User: The target is a DUF3618 domain-containing protein, possibly just one domain of it, and the binder is a nanobody.

Target: MGDSKLNKKGLADLEKNIRQELKKAEAEANKAAGRETTPEAKARVFARVLRSHGVEDVNEAELRRKFSG

Starting nanobody: QVQLVESGGGLVQAGGSLRLSCAASRRTLDTNTAAWFRQAPGKEREFVAKISGSGGSTTYGDSVKGRFTISRDKGKNTVYLQMDSLKPEDTAVYYCAAMIAYYPGLTSVPRLYWGQGTQVTVSS

Modelled complex:
């Protein structure tokens, strides 16, 4: 049952905004990683782009694994 | 955990101004999306203003547009709400909120954080 002490539309709009910003950040990060040749460089640049957007706890080891195939 | 603390609330005459501040226990407010909400007695908490992390764009609720300004003091981990031309209908508890994205695996995980609120009372 909805709780009348919270504006659910306002909260949903905030969550939608951050998810849209995250999608943009990931697209930028993938584009930047695409310019690099080694898995280490790809992961480093990907993480750098995400961090510049305020993303926290970026796991570079998992990113390196992703880019190593 | 991130802690958000509002300050600057108080009693003010109609037509007056106040500036609210929101400070974080971490450097989360320099780059992340932040917002102000308010809740008047007997009403639902409503959106007031938002400042995006990317590019710093701002959005306002219709009832405060043109009178309130959200801003960020980059480097000081603080977000402000400047409230001008205050009306009795602006009386409410004002809450700071922040959305922080975490990337612990290969997908992002957003989390929402709230402050405890600061009271603004506008008398006629």
């Amino acid at each position: 049952m909805g709780d009348s002490k919270l504006n659910k539309k306002g909260l949903a709009d905030l969550e939608k905004n951050i998810r849209q910003e995250l999608k943009k950040a990931e697209a930028e990060a993938n584009k930047a990683a695409g310019r690099e040749t080694t898995p280490e460089a790809k992961a480093r640049v990907f993480a750098r782009v995400l961090r510049s957007h305020g993303v926290e706890d970026v796991n570079e080891a998992e990113l390196r694994r992703k880019f190593s195939g | 955990q991130v802690q958000l603390v509002e300050s600057g609330g108080g009693l003010v005459q109609a037509g007056g101004s106040l500036r609210l501040s929101c400070a974080a226990s971490r450097r989360t407010l320099d780059t992340n999306t932040a917002a102000w909400f308010r809740q008047a007695p007997g009403k639902e908490r409503e959106f007031v203003a938002k400042i995006s992390g990317s590019g710093g764009s701002t959005t306002y609720g219709d009832s405060v547009k043109g009178r309130f300004t959200i801003s960020r003091d980059k480097g000081k981990n603080t977000v402000y709400l400047q409230m001008d031309s205050l009306k009795p209908e602006d009386t409410a508890v004002y809450y700071c909120a922040a959305m922080i994205a975490y990337y612990p695996g290969l997908t992002s995980v957003p989390r929402l954080y709230w402050g405890q609120g600061t009271q603004v009372t506008v008398s006629s």

What is the site like?

Model: It spans helices bearing the target's hydrophobic L14, I18, L22, F46 and L50, and a loop containing its acidic E56 and D57. Numbering is sequential along each chain, with no antibody scheme. All structures and binding changes here are predicted, not measured. Each candidate is compared with the reference, the best design so far, initially the starting nanobody.

User: How would you categorise S52M+I100L?

Model: Predicted to be affinity-reducing. In the reference, CDR2's S52 grazes the target's E21, and CDR3's I100 rests against its E56. The candidate has no reliable pose, so neither substitution can be singled out.

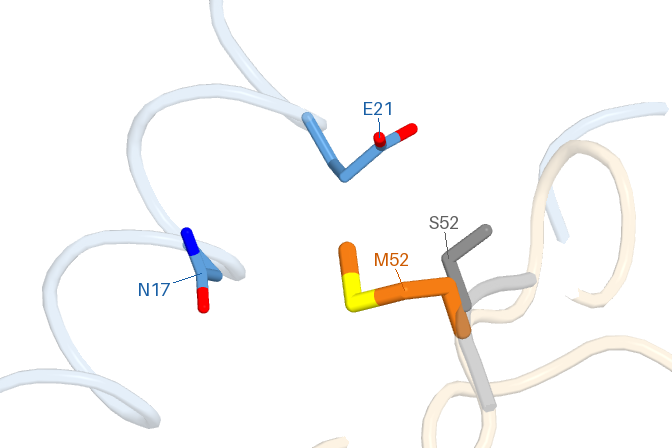
S52M near target N17 and E21, with the old side chain gray, the new one orange and target residues blue. Here and below, any dashes link polar atoms that lie close in one sampled model; the description keeps to bonds found in a majority of the models.

User: Is I100P+Y102D likely to strengthen binding?

Model: No, the prediction is weaker binding, with no dependable pose. Both CDR3 residues originally touch the target's E56, and Y102 also meets its D57. Proline may constrain the backbone awkwardly, while aspartate could repel those acids.

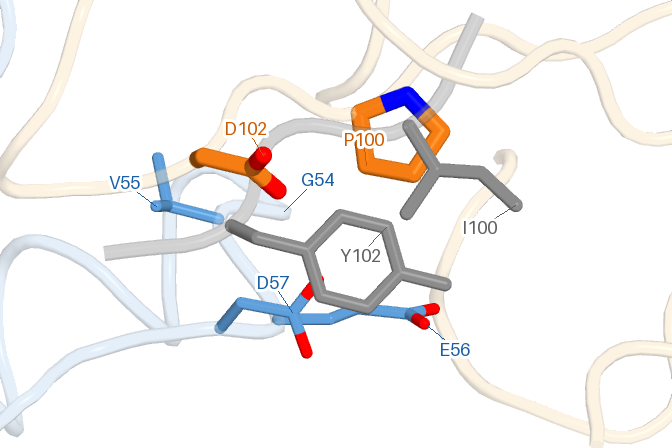
I100P+Y102D beside target G54 through D57.

User: Would S52I+Y102D+P104T be worth keeping?

Model: No, predicted binding declines and the placement is uncertain. Aspartate again faces an acidic loop. Replacing P104, whose backbone hydrogen-bonds to the target's N59, could also loosen CDR3, and isoleucine adds bulk near the target's E21. Their effects cannot be separated.

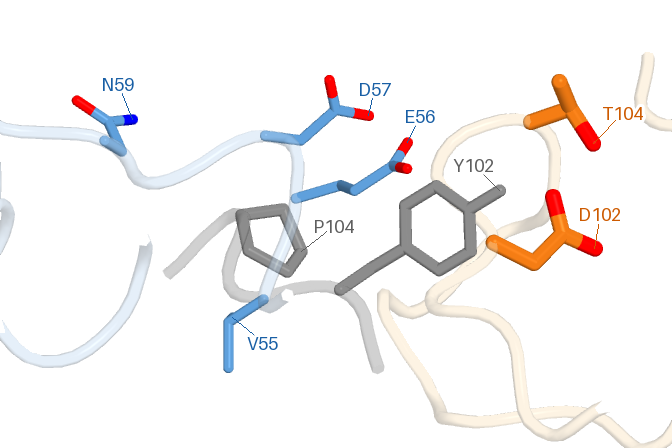
Y102D+P104T laid onto the earlier design's pose, with target E56, D57 and N59.

User: Does M99L+T107H hurt binding?

Model: No, modelled binding is essentially unchanged. In CDR3, leucine keeps methionine's contact with the target's I18 and trades E15 for L14. H107 just reaches the target's E26, to which the binder's S108 gains a backbone hydrogen bond. Losses at the binder's R45 and K50 may offset that.

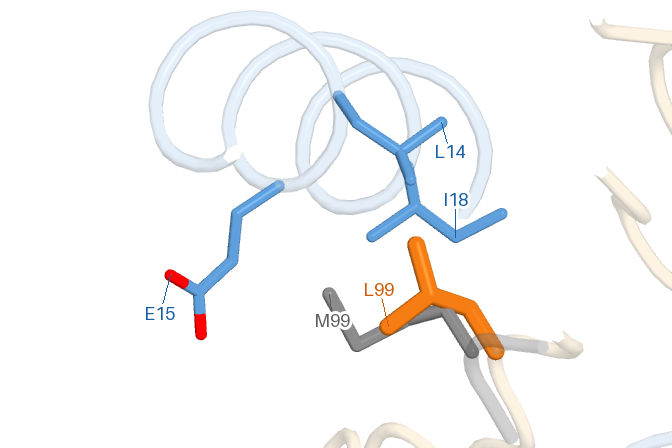
M99L with target L14, E15 and I18.

User: Gain, loss or no change from G53T+Y103D+P104G?

Model: A predicted loss, without a trustworthy pose. CDR2's G53 only brushes the target, but CDR3's Y103 lies against target E26, F46, L50 and V58, with backbone hydrogen bonds to E56 and N59. Aspartate would put charge into largely hydrophobic surroundings, and glycine next door may add unwanted flexibility.

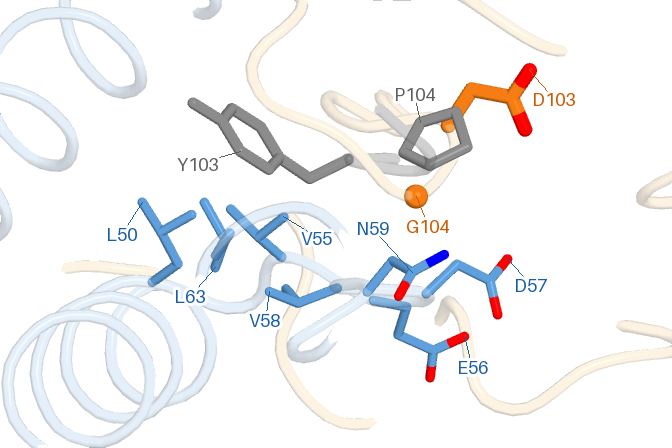
Y103D+P104G with target L50, V58 and N59.

User: Which category fits R26N+A35L+Y102H?

Model: Affinity-neutral, as computed. In CDR1, position 26 still skims the target's E56, and position 35 still touches its L14. H102 stays against the target's E56 and hydrogen-bonds to D57, so a smaller polar ring seems acceptable. Framework residues F37 and R45 lose some contacts.

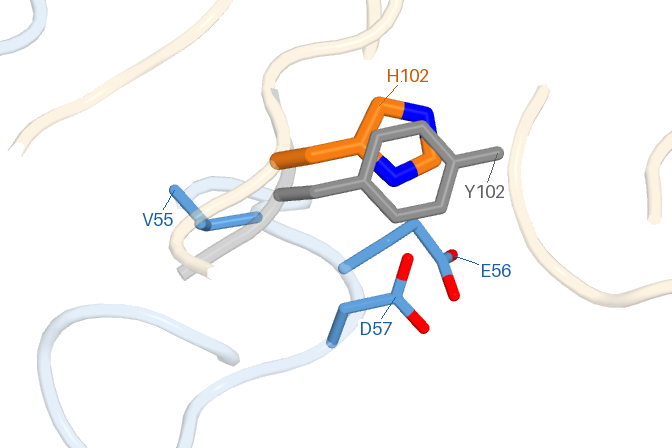
Y102H with target V55, E56 and D57.

User: Should I100V strengthen binding?

Model: No, it is predicted to be neutral. Valine leans on the target's E56 as isoleucine does, suggesting that the extra carbon contributes little.

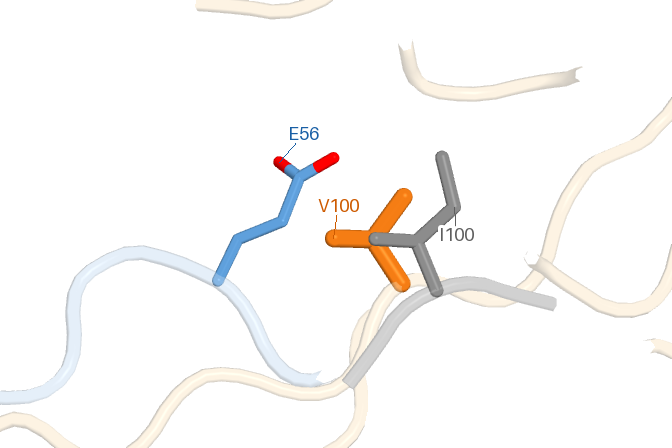
I100V beside target E56.

User: If L106I+T107H were adopted, would binding benefit?

Model: Not especially; predicted binding barely changes. CDR3's L106 touches target E62, L63 and K66, whereas isoleucine keeps only K66. Histidine again grazes the target's E26, and the binder's S108 again bonds to it, perhaps compensating.

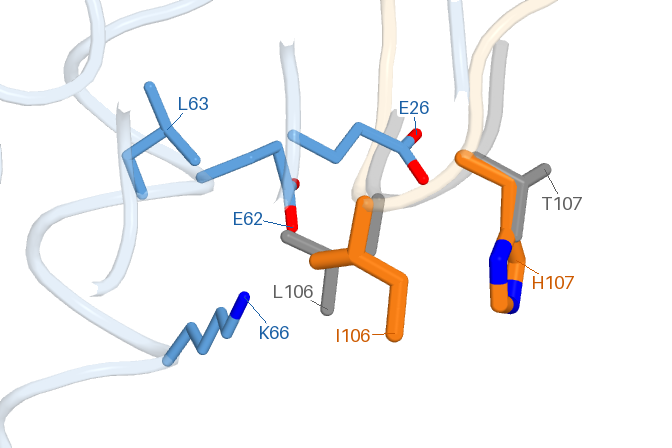
L106I+T107H with target E26, E62, L63 and K66.

User: Does Y102W hurt binding?

Model: Yes, in the prediction it does, and no convincing pose emerges. Tyrosine fits against the target's E56 and D57, and histidine appears tolerated, so tryptophan's double ring may be too bulky here.

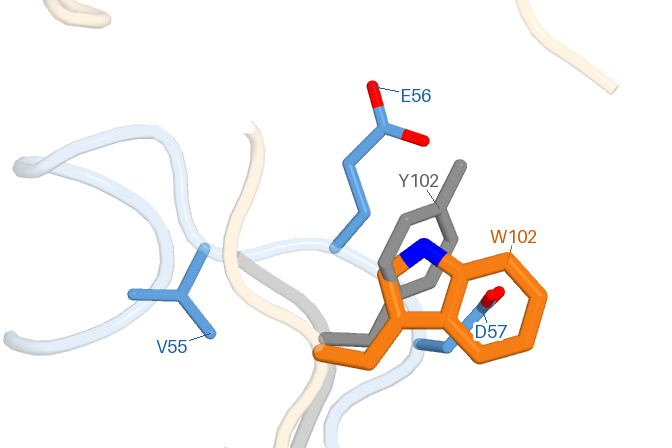
Y102W with target V55, E56 and D57.

User: Is S54N+Y103T a gain, a loss or no change?

Model: A computed loss, with the pose unresolved. CDR2's S54 only skirts target E21 and H53. The likelier cause is threonine, too short to replace tyrosine against target F46, L50 and V58, though the pair leaves that unproven.

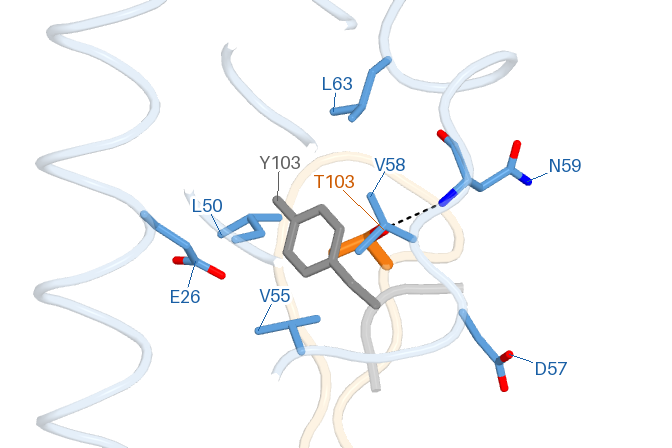
Y103T with target E26, L50 and V58.

User: How would you classify A101Y+P104I+S108D?

Model: Affinity-reducing by prediction, with no settled pose. CDR3's A101 nestles against target L22 and V55 and pairs its backbone with E56; a rigid ring may not fit there. Losing the proline could unsettle the loop, and aspartate brings charge to a position touching the target's L22. Any could contribute.

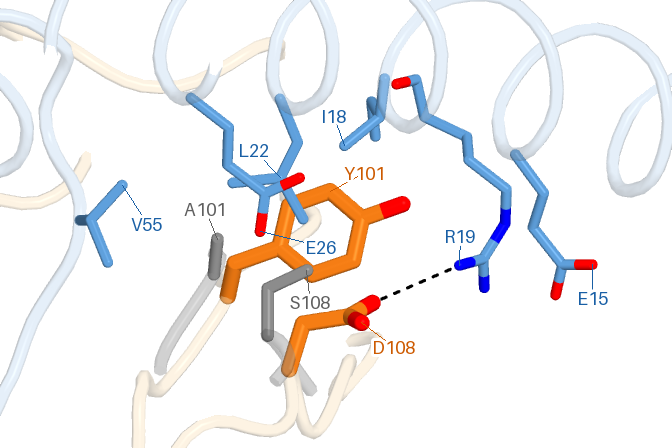
A101Y+S108D with target L22, E26 and V55.

User: Is N32Y+G53S likely to tighten binding?

Model: No, probably neutral in the model. Both original residues hardly reach the target. CDR1's Y32 now hydrogen-bonds to the backbone of target G54 and touches E56, while S53 hydrogen-bonds to target E21. The binder's I100 loses its contact with that E56. Extra hydrogen bonds may merely replace bonds to water.

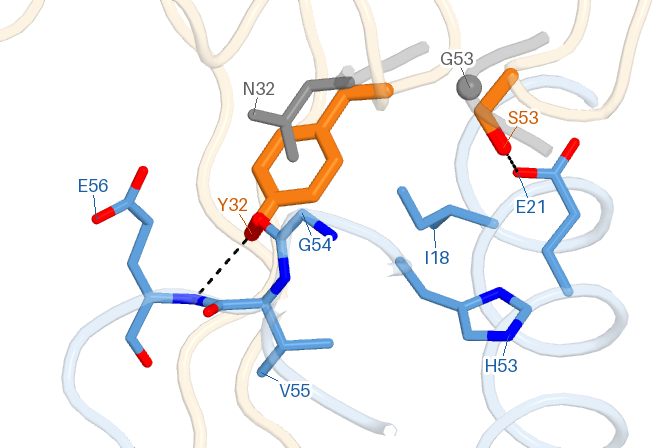
N32Y+G53S with target E21, G54 and E56.

User: Would N32K+Y103D be worth adopting?

Model: No, binding is expected to decline, and the pose is unreliable. N32 has only a glancing contact with the target's G54 to lose. Suspicion falls more on exchanging Y103's broad packing for a charge, although lysine could contribute.

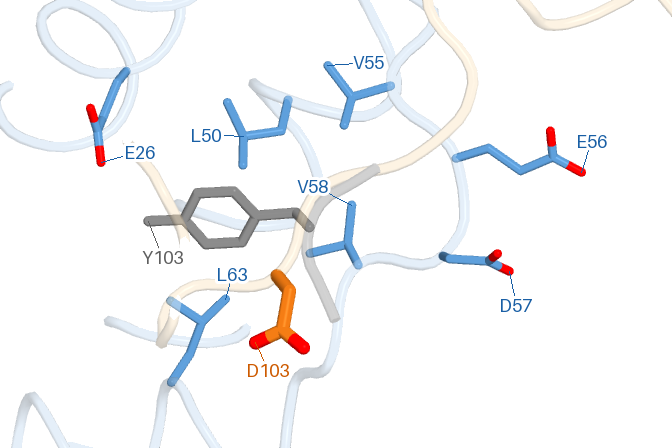
Y103D with target E26, L50 and V58.

User: Does T31N+S108G harm binding?

Model: No, it is predicted to help greatly, and this becomes the reference. CDR1's N31 lightly touches target S52 as well as the H53 and G54 that threonine brushes. G108 only grazes target L22 and E26, whereas serine presses on L22. These contacts do not explain so large a gain. Glycine might let CDR3 settle better, but neither substitution is tested alone.

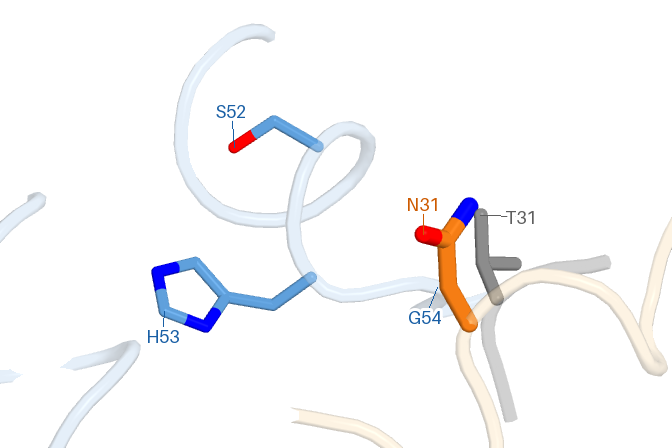
T31N with target S52, H53 and G54.

User: Gain, loss or no change from S54I+M99L+A101K?

Model: A predicted gain, and all three carry forward. K101 retains alanine's contacts, adds packing on target I18 and G54, forms a salt bridge with E21 and hydrogen-bonds to H53's backbone. Lysine's flexible carbon chain and charged tip plausibly suit this hydrophobic patch with an acidic edge.

I54 exchanges serine's hydrogen bond to target E21, present in the reference, for packing on H53. L99 keeps target L14 and I18 but drops E15, and the binder's R26 loses a salt bridge to target E56. Lysine is an appealing explanation, but the credit belongs to the set.

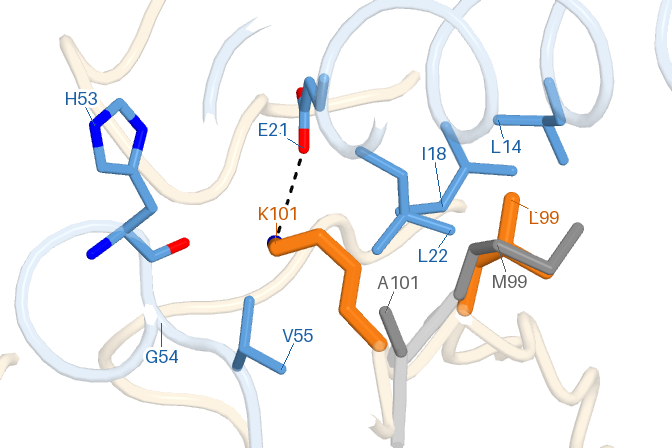
A101K+M99L with target L14, I18, E21, L22 and H53.

User: What category does P110V fall into?

Model: Predicted affinity-enhancing, making it the new reference. CDR3's proline sits against target I18 and L22; valine keeps I18 and reaches R19 instead of L22. Its branched side chain may fit this helix better, or removing proline's ring may relax the backbone.

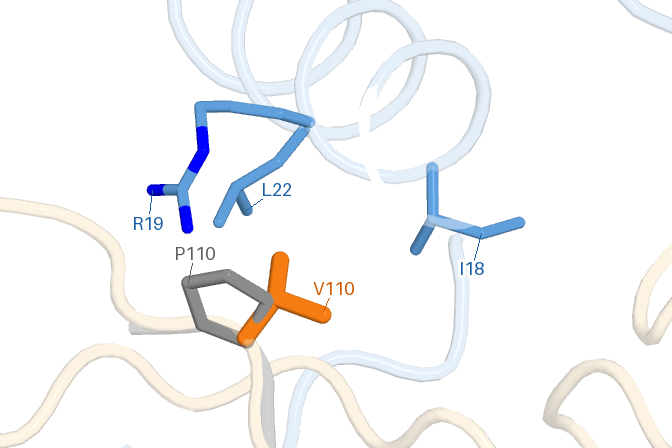
P110V with target I18, R19 and L22.

User: Is L99I+I100V likely to improve binding?

Model: No, modelled binding weakens. In the current reference L99 touches target L14, E15 and I18; isoleucine misses E15, while V100 keeps E56. The binder's T28, N32 and I54 also lose contacts with the target's H53 to E56 stretch. Since I100V alone is neutral in the starting design, branching near the backbone at 99 is the likelier problem, though the background differs.

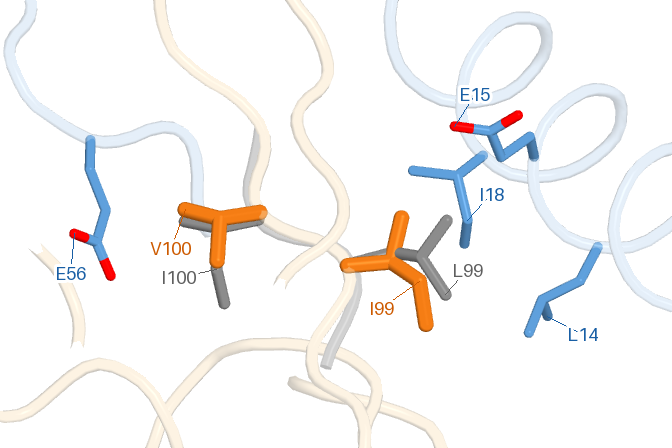
L99I+I100V with target L14, E15, I18 and E56.

User: Would T33I+I54L be worth keeping?

Model: Not especially; computed binding hardly moves. CDR1's T33 touches target I18, and isoleucine adds N17 and E21. L54 meets target H53 just as isoleucine does. The binder's G53 and K101 gain contacts with target E21, but its W114 leaves target L11, possibly cancelling any benefit.

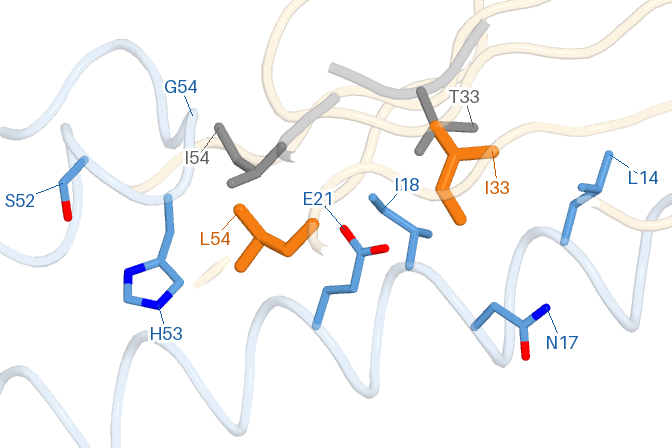
T33I+I54L with target N17, I18, E21 and H53.

User: Does L99V+Y103S+G108N hurt binding?

Model: Yes, severely in the prediction, and no credible pose remains. Valine shortens the side chain facing target L14 and I18. Serine removes the tyrosine ring, whose residue here also hydrogen-bonds to target E26, and asparagine adds bulk near target L22. All three could matter.

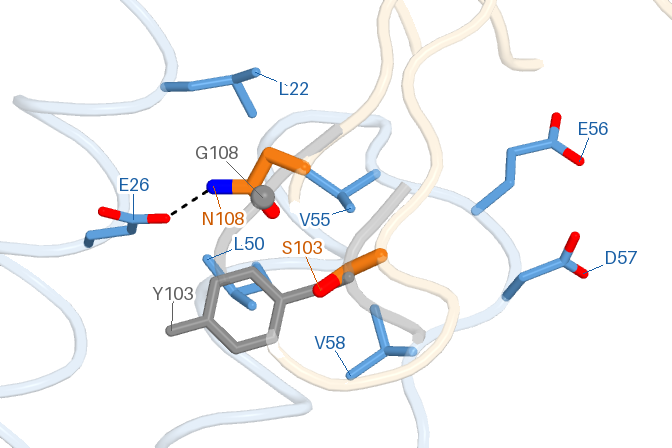
Y103S+G108N with target L22, E26, L50 and V58.

User: Which design is best overall, and what does this target want?

Model: The best carries T31N+S54I+M99L+A101K+S108G+P110V. It is predicted to bind far better than the start, with a confidently modelled interface.

Final nanobody: QVQLVESGGGLVQAGGSLRLSCAASRRTLDNNTAAWFRQAPGKEREFVAKISGIGGSTTYGDSVKGRFTISRDKGKNTVYLQMDSLKPEDTAVYYCAALIKYYPGLTGVVRLYWGQGTQVTVSS

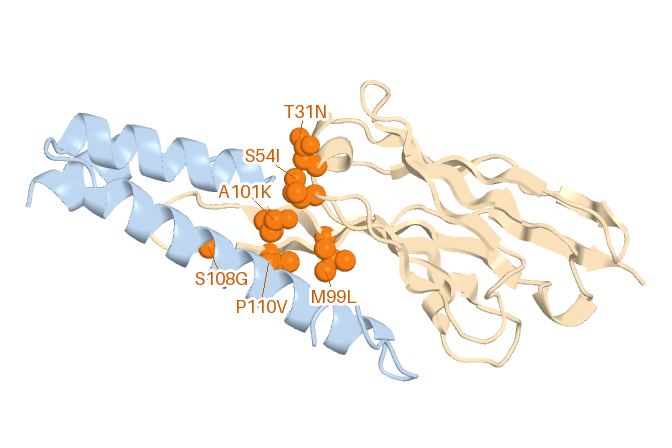
The final complex, target pale blue and binder pale orange, with side chains that differ from the start as orange spheres.

The predictions favor an interface carried by CDR3, with the backbones of binder residues 101, 103 and 104 bonding to target E56 and N59. They favor tyrosine at 103 against target F46, L50 and V58, and lysine at 101 reaching past hydrophobic residues to target E21. Leucine at 99 and valine at 110 cover the target's I18. Asparagine at 31 and glycine at 108 are favored as a pair, while isoleucine or leucine at 54 suits the target's H53. Position 100 appears to accept isoleucine or valine, and 102 tyrosine or histidine.

The predictions argue against tryptophan at 102. More tentatively, because these come only in combinations, they disfavor aspartate at 102, small or acidic residues at 103, replacing P104, and isoleucine or valine at 99. Added contacts alone do not ensure better predicted binding.